# Side-chain replacements in a minibinder against SufE

The target is the Fe-S metabolism protein SufE from Aliidiomarina.

Target sequence: MTWPTADEIQTSLQQANGWEARYRLLLQWARHLTAEDLAERSNDNYVDGCEAAVWLDYTVKSDATLYFQADSESRLIRGLLVVLFAPLQNQTPATIANFDFNAWLTTCQLTHQLTPSRTNGLYQITLRAQALSRSLQP

Starting binder sequence: HLKIYSAEDAEDLAQYVPTFPFGEAQERLYKEAKEIAKIKDDKERSAAMRKVRAKISKQMAKQEAAANQ

Here is the predicted structure of the unmutated complex.
């Protein structure tokens, strides 16, 4: 299974009836990532500041868009990474650097606040993805 | 015939709590779920899981009722 599209994720989460249905979707997406979507669990890929371990890697495609790989020791965080990165996949560095993750999570009915006080690491992951993308802008 | 919740199930729930619109309570519920994951006894862990999941459901029902006003 390839990484779900942002449209697929938005539609599925908006149509889910109640928090338990959305929770199950996250676990389903986490289970279906393929080897090509998973980041190696190396020190170079490790994202510091996350309580549950998270790894992030990327590929620059021939058209200058990015494709991210991610992984986590937490099944649920892995599913949240699927949601967070779906709108970034195959996008330019400029688009990624300016992406509003909180607006995206709100659209998905995942009312998570991405703030430094969160210990689950999603904030740190968004910072790293955007810092990387800024460094890759022409 | 109640569902048994594993330590991994409690860990998953802990990581989901930050997506709830509970405001200030999010950090306390996160910590509660993390402590539930440490409970070794399956029955005790599962009872605690049922309680915390009920808290989440009650909060979500309150929000849905308020939104329909």
């Amino acid at each position: 299974m390839t990484w779900p599209t942002a449209d697929e994720i938005q539609t599925s989460l908006q149509q889910a009836n109640g928090w338990e249905a959305r929770y199950r979707l996250l676990l389903q997406w986490a289970r279906h990532l393929t080897a090509e979507d998973l980041a190696e669990r190396s020190n170079d890929n490790y994202v510091d500041g996350c309580e549950a371990a998270v790894w992030l890697d990327y590929t620059v495609k021939s058209d200058a868009t990015l494709y991210f790989q991610a992984d986590s020791e937490s099944r649920l965080i892995r599913g949240l990474l699927v949601v967070l990165f779906a709108p970034l996949q195959n996008q330019t560095p400029a688009t990624i650097a300016n992406f509003d993750f909180n607006a995206w999570l709100t659209t998905c009915q995942l009312t998570h606040q991405l703030t430094p006080s969160r210990t689950n690491g999603l904030y740190q992951i968004t910072l790293r993805a955007q810092a990387l993308s800024r460094s890759l802008q022409p | 015939h109640l569902k048994i919740y594993s330590a991994e199930d409690a860990e998953d729930l802990a990581q989901y709590v930050p997506t709830f619109p509970f405001g200030e309570a999010q950090e306390r519920l996160y910590k509660e779920a993390k402590e539930i994951a440490k409970i070794k006894d399956d029955k005790e862990r599962s009872a605690a899981m049922r309680k915390v999941r009920a808290k989440i459901s009650k909060q979500m029902a309150k929000q849905e009722a308020a939104a329909n006003q």

All structures and binding effects described here are computed, and would need to be confirmed by experiment.

## Helix 1 and the adjoining face of helix 3

Round 1 changes binder proline 18 to alanine in helix 1. The predicted binding outcome, with the starting design as the point of comparison, is a gain. Pro18 only grazes target Gln113 and Asn120, whereas Ala18 makes a backbone hydrogen bond to target Thr115. The binder shifts, and its Thr19 also bonds to the Thr115 backbone. Removing proline's constraint plausibly lets this turn settle against the target loop. This design becomes the reference, the best so far, on which further replacements are made.

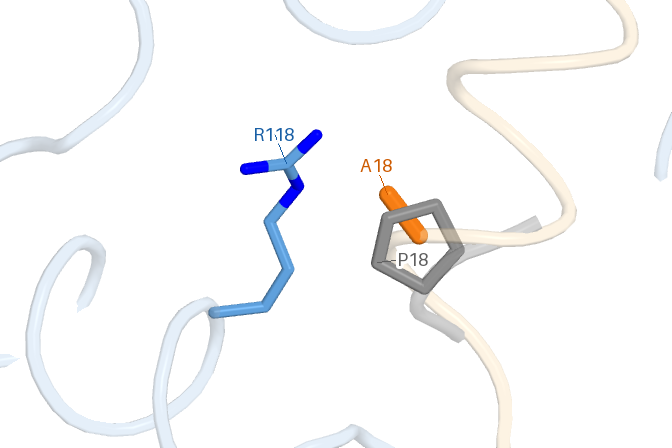
Proline 18 to alanine near target Arg118, with the old binder overlaid on the new pose, the old side chain gray, the new one orange and the target blue. Throughout, dashed lines are the polar contacts of just the one model drawn; only those that persist from model to model count as bonds in the text.

In round 2, glutamate 8 to glutamine in helix 1 seems, in the model, to disfavor complex formation relative to the reference. Gln8 still rests against target Arg75, but the neutral amide cannot keep glutamate's salt bridge, which may account for the loss in this setting. Glu8 stays.

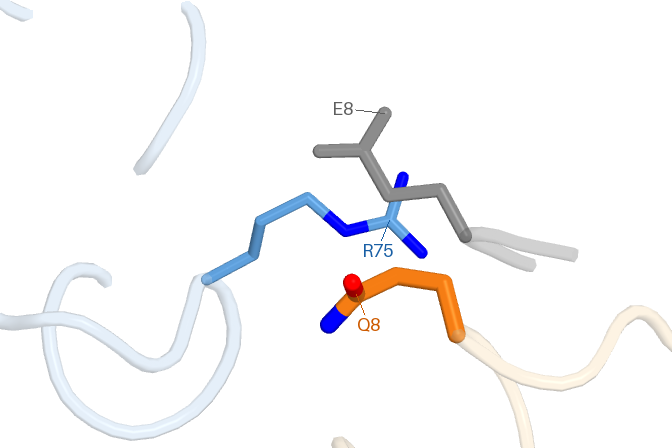
Glutamate 8 to glutamine beside target Arg75.

Round 3 combines glutamine 15 to glutamate in helix 1 with methionine 60 to isoleucine in helix 3. The main finding is that the pair weakens the predicted interaction. Glu15 turns a hydrogen bond with target Arg118 into a salt bridge, and Ile60 keeps the contact with target Trp19. However, binder Ala18 loses its bond to target Thr115, so the new charge pair may come at a cost elsewhere. Neither replacement is kept.

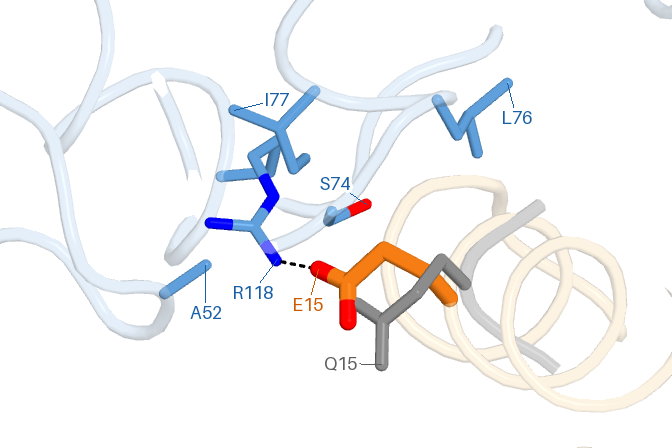
Glutamine 15 to glutamate among target Ser74, Leu76, Ile77 and Arg118.

For round 4, the model estimates that leucine 13 to lysine in helix 1 greatly diminishes binding. Leu13 lies against target Trp19 and Tyr23, while Lys13 retains only Tyr23. A charged side chain probably suits this aromatic patch poorly, and leucine stays.

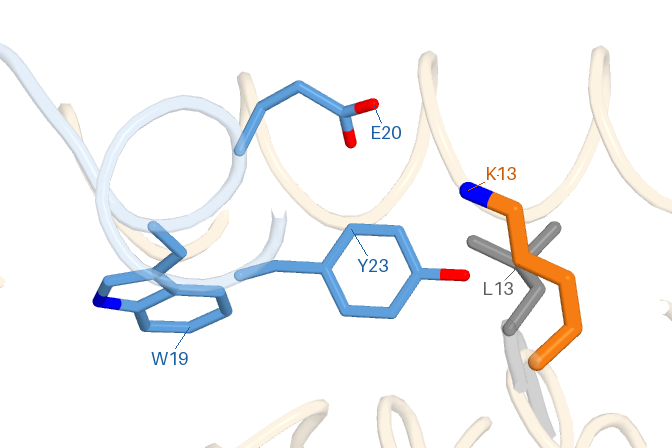
Leucine 13 to lysine near target Trp19, Glu20 and Tyr23.

Round 5 makes one change to helix 1: aspartate 12 to isoleucine. The computed outcome for binding is a steep decline. Asp12 forms a salt bridge with target Arg75 and touches target Tyr23 and Leu27. With isoleucine the binder cannot be placed reliably, so the missing charge is only a likely cause. The reference stands.

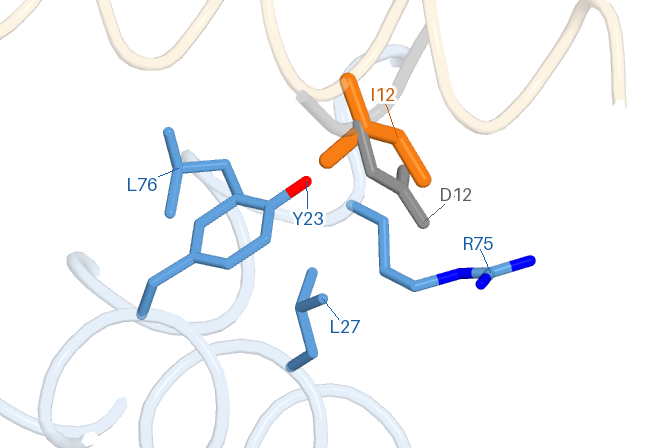
Aspartate 12 to isoleucine with target Tyr23, Leu27, Arg75 and Leu76.

Round 6 pairs phenylalanine 20 to aspartate in helix 1 with arginine 53 to leucine in helix 3. The predicted binding outcome, against the reference, is a large loss. Phe20 covers a patch that includes target Leu26, Leu110 and Leu114; Asp20 instead hydrogen-bonds to target Thr111 in a shifted pose. Leu53 still meets target Trp19 but lacks the salt bridge to target Glu20. Either replacement could be responsible, and both are dropped.

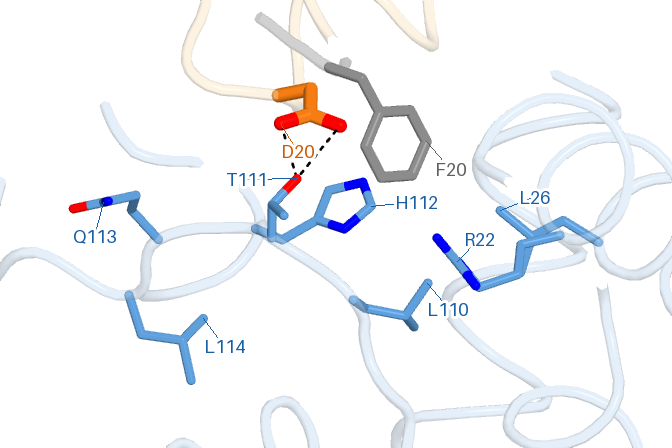
Phenylalanine 20 to aspartate near target Leu26, Leu110, Thr111 and Leu114.

In round 7, leucine 13 to phenylalanine and glutamine 15 to phenylalanine, both in helix 1, appear to strongly disfavor modelled complex formation relative to the reference. Phe13 keeps leucine's partners, target Trp19 and Tyr23. Phe15 exchanges target Leu76 and the Arg118 hydrogen bond for target Glu51, Ala52 and Ser74. The added bulk may disturb how the helix sits, and neither ring is retained.

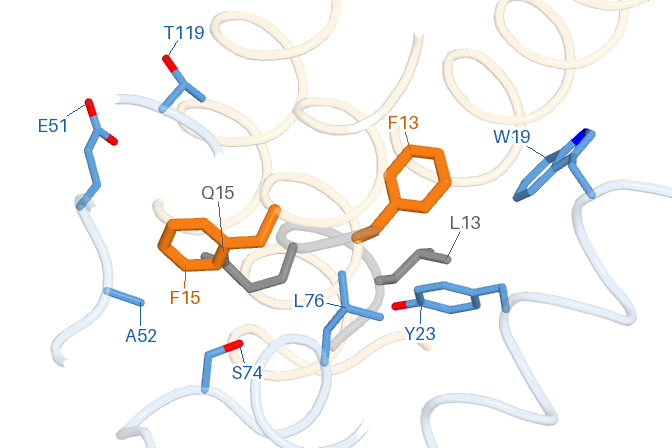
Leucine 13 and glutamine 15 to phenylalanine, with target Trp19, Tyr23, Glu51 and Ser74.

## The periphery and the helix 1 contact face

Round 8 introduces phenylalanine 22 to histidine, in the loop after helix 1, and lysine 43 to glutamate in helix 3. The key point is that together they strengthen the predicted interaction. Neither original residue has a stable target contact; His22 merely brushes target Thr119, and Glu43 still has none. Elsewhere, binder Tyr30 gains a hydrogen bond to target Glu51 while binder Gln15 loses one to target Arg118. The contacts offer no clear explanation. Both replacements enter the reference.

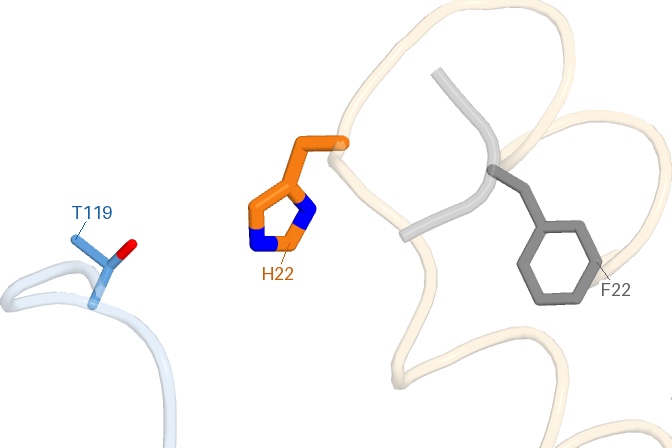
Phenylalanine 22 to histidine near target Thr119, with the old binder overlaid on the new pose.

For round 9, the model estimates that alanine 47 to glutamate in helix 3 does not appreciably change binding. Neither side chain engages the target consistently, which probably explains why the charge is tolerated. The reference keeps alanine.

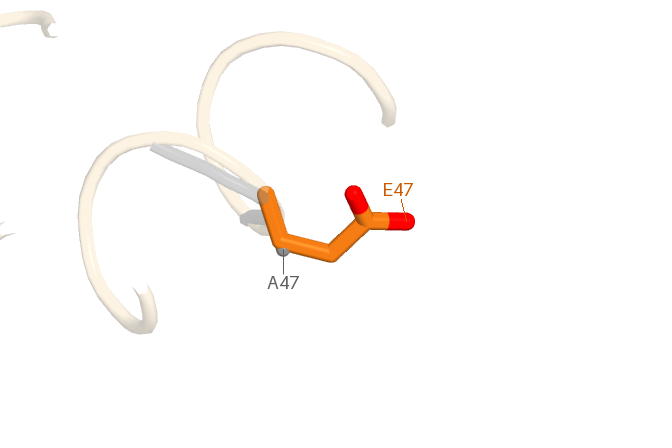
Alanine 47 to glutamate, with no target residue near enough to show.

Round 10 makes two changes to helix 1: glutamate 8 to serine and glutamine 15 to arginine. The expected outcome for binding is a decline. Ser8 offers target Arg75 a hydrogen bond in place of a salt bridge. Arg15 keeps the contact with target Ile77 and adds bonds to target Glu51 and Ser74, but binder Glu11 now lies close to the like-charged Glu51. These electrostatic costs may outweigh the new bonds, and the pair is set aside.

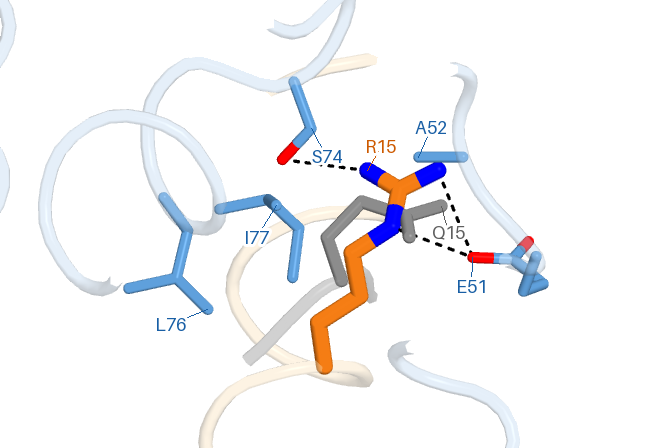
Glutamine 15 to arginine among target Glu51, Ser74 and Ile77.

Round 11 changes threonine 19 to leucine in helix 1. The predicted binding outcome, compared with the reference, is neutral. Thr19 hydrogen-bonds to the backbone of target Gln113; Leu19 gives this up, keeps contact with target Leu122 and reaches target Leu80. Nonpolar contact may offset the lost bond. Threonine stays.

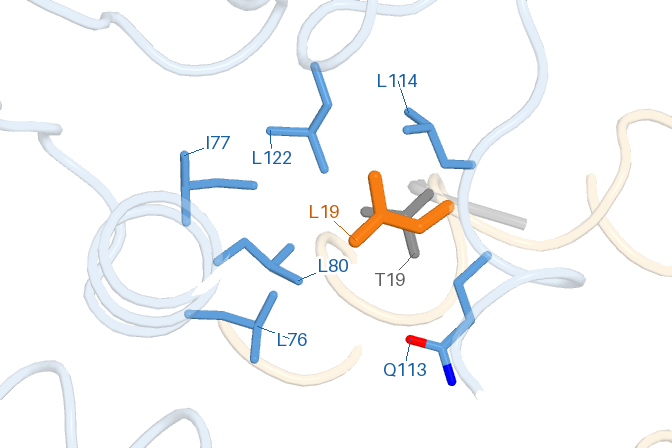
Threonine 19 to leucine near target Leu80, Gln113, Leu114 and Leu122.

In round 12, glutamate 8 to glutamine with threonine 19 to serine, both in helix 1, seems to leave modelled complex formation unaffected relative to the reference. Gln8 again forfeits the salt bridge to target Arg75, while Ser19 bonds to target Thr115 and Arg118 instead of Gln113. Serine may compensate, or Glu8 may matter less in this reference than in round 2. Neither replacement is adopted.

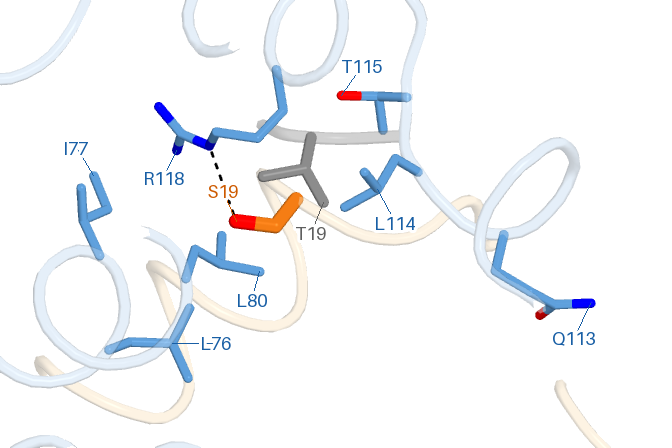
Threonine 19 to serine near target Gln113, Thr115 and Arg118.

## Helices 2 and 3 and the site at target Arg75

Round 13 changes arginine 53 to phenylalanine in helix 3. The central result is that it greatly weakens the predicted interaction. Arg53 lies against target Trp19 and forms a salt bridge with target Glu20. Phe53 touches both, along with target Tyr23, but offers the carboxylate no polar partner, a plausible source of the penalty. Arginine stays.

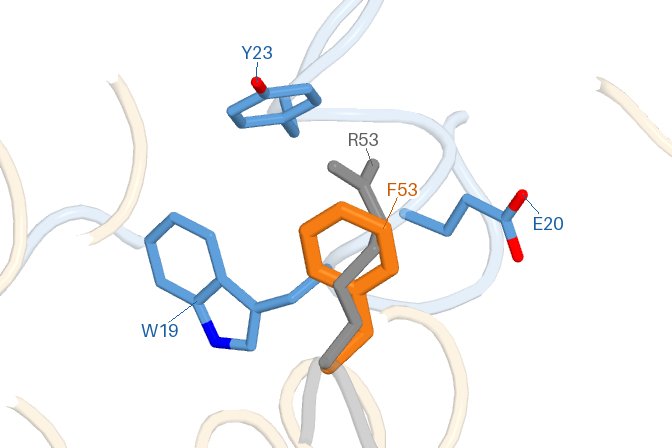
Arginine 53 to phenylalanine with target Trp19, Glu20 and Tyr23, the old binder overlaid on the new pose.

For round 14, the model estimates that alanine 37 to lysine in helix 2 leaves binding much as it was. The position makes no lasting target contact with either side chain, so the added charge probably has little to act on. The reference is unchanged.

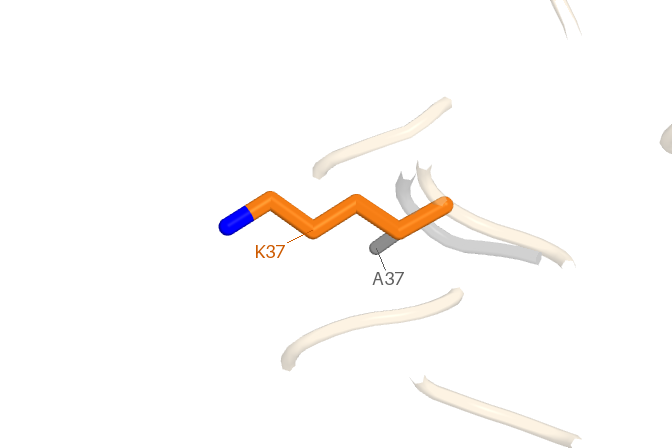
Alanine 37 to lysine, with no target residue close enough to draw.

Round 15 makes one change to helix 2: tyrosine 30 to phenylalanine. The computed outcome for binding is essentially no change. Removing the hydroxyl eliminates a hydrogen bond to target Glu51 and leaves only a glancing contact, suggesting that this bond contributes little. Tyr30 remains.

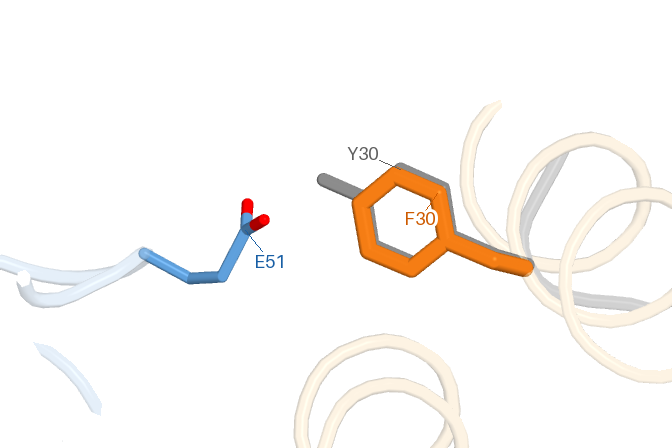
Tyrosine 30 to phenylalanine beside target Glu51.

Round 16 pairs aspartate 12 to asparagine in helix 1 with serine 57 to alanine in helix 3. The predicted binding outcome, against the reference, is a large loss. Asn12 still touches target Leu27 but loses the salt bridge to target Arg75, as does binder Asp9. Ala57 lacks serine's hydrogen bond to target Trp19. A need for charge at position 12 would agree with round 5, although the two effects cannot be separated here. Both replacements are dropped.

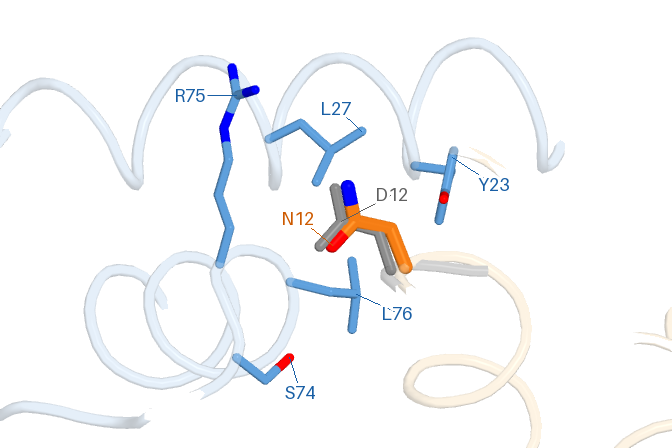
Aspartate 12 to asparagine near target Tyr23, Leu27 and Arg75.

In round 17, arginine 53 to tyrosine in helix 3 appears to leave predicted complex formation unaffected relative to the reference. Tyr53 contacts target Trp19 and Glu20 without arginine's salt bridge, so that bridge seems dispensable. The contrast with phenylalanine suggests that a hydroxyl makes the ring acceptable beside the carboxylate, though no hydrogen bond between them is seen. The reference keeps Arg53.

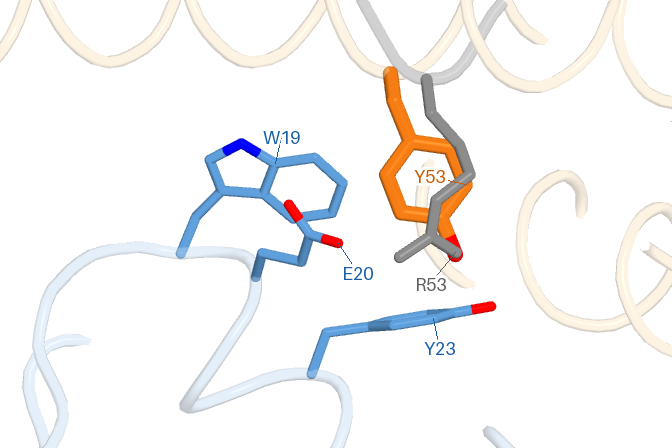
Arginine 53 to tyrosine with target Trp19, Glu20 and Tyr23.

## The junction of helix 1 and the loop

Round 18 changes proline 21 to valine in the loop. The main observation is that it strengthens the predicted interaction. Pro21 skims target His112 and Thr115, and Val21 only the latter, so direct contact explains little. The pose shifts, however: binder Gln15 hydrogen-bonds to target Arg118, binder Tyr16 does so to target Arg22, and binder Asp12 meets target Tyr23, while some other contacts lapse. A less constrained backbone may permit this fit. Val21 joins the reference.

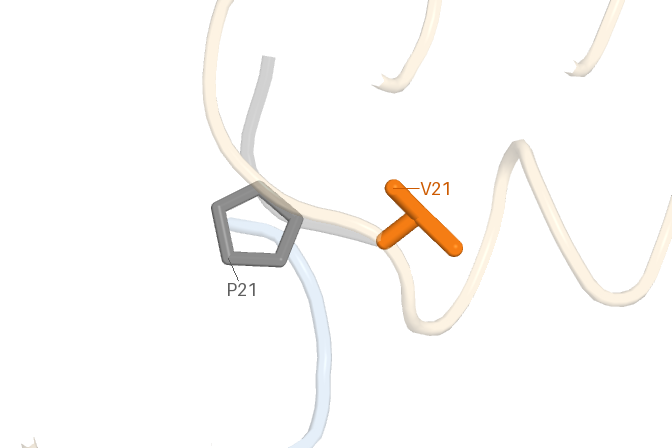
Proline 21 to valine, with the old binder overlaid on the new pose and no target residue near enough to show.

Round 19 combines phenylalanine 20 to serine in helix 1 with arginine 53 to lysine in helix 3. The model estimates that binding hardly changes. Lys53 preserves the contact with target Trp19 and the salt bridge to target Glu20. Ser20 gives up phenylalanine's leucine-rich patch and only grazes target Gln113 and Thr115. The ring thus seems less important than its contacts imply, and the loss in round 6 may reflect the charge of Asp20 or the nonpolar Leu53. The reference stands.

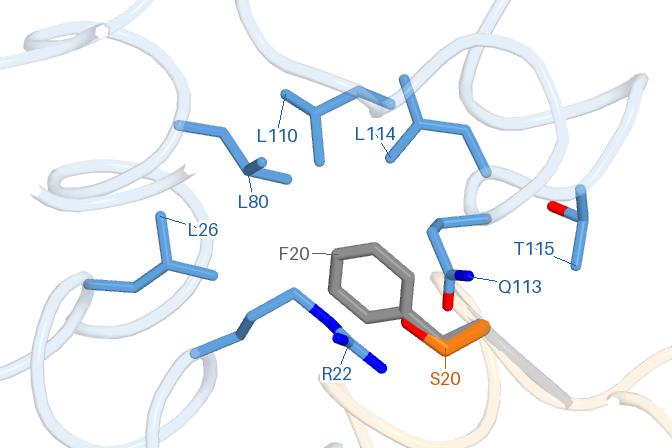
Phenylalanine 20 to serine near target Leu26, Leu110, Gln113, Leu114 and Thr115.

## The interface as a whole

The best design is the reference from round 18, which carries proline 18 to alanine, proline 21 to valine, phenylalanine 22 to histidine and lysine 43 to glutamate. It is predicted to bind far better than the starting design, with a confidently modelled interface.

Final binder sequence: HLKIYSAEDAEDLAQYVATFVHGEAQERLYKEAKEIAKIKDDEERSAAMRKVRAKISKQMAKQEAAANQ

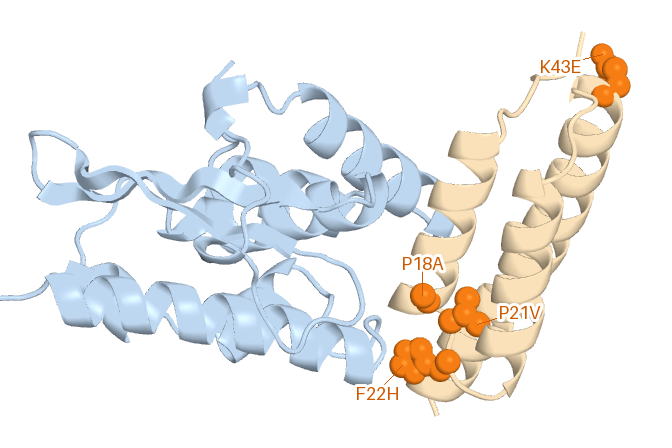
The final complex, with the target pale blue, the binder pale orange and side chains that differ from the start as orange spheres.

The predictions favor a helix 1 that presents acidic Glu8, Asp9 and especially Asp12 to target Arg75, and a nonpolar Leu13 to target Trp19 and Tyr23. Binder Tyr16, Ile56, Ser57 and Met60 also surround Trp19, although none is varied alone. Glutamine is preferred at binder position 15, near target Arg118, with the caveat that its alternatives are all tested in pairs. Binder position 53 appears to need a side chain that can lie against Trp19 and bring a polar end toward target Glu20, such as arginine, tyrosine or probably lysine.

Near the target loop around Thr115, the predictions favor alanine and valine over proline at binder positions 18 and 21. Binder positions 19, 20, 30, 37 and 47 tolerate some variation without gain. The changes to avoid are removing the charge at binder position 12, placing lysine at 13 and putting a purely nonpolar side chain at 53.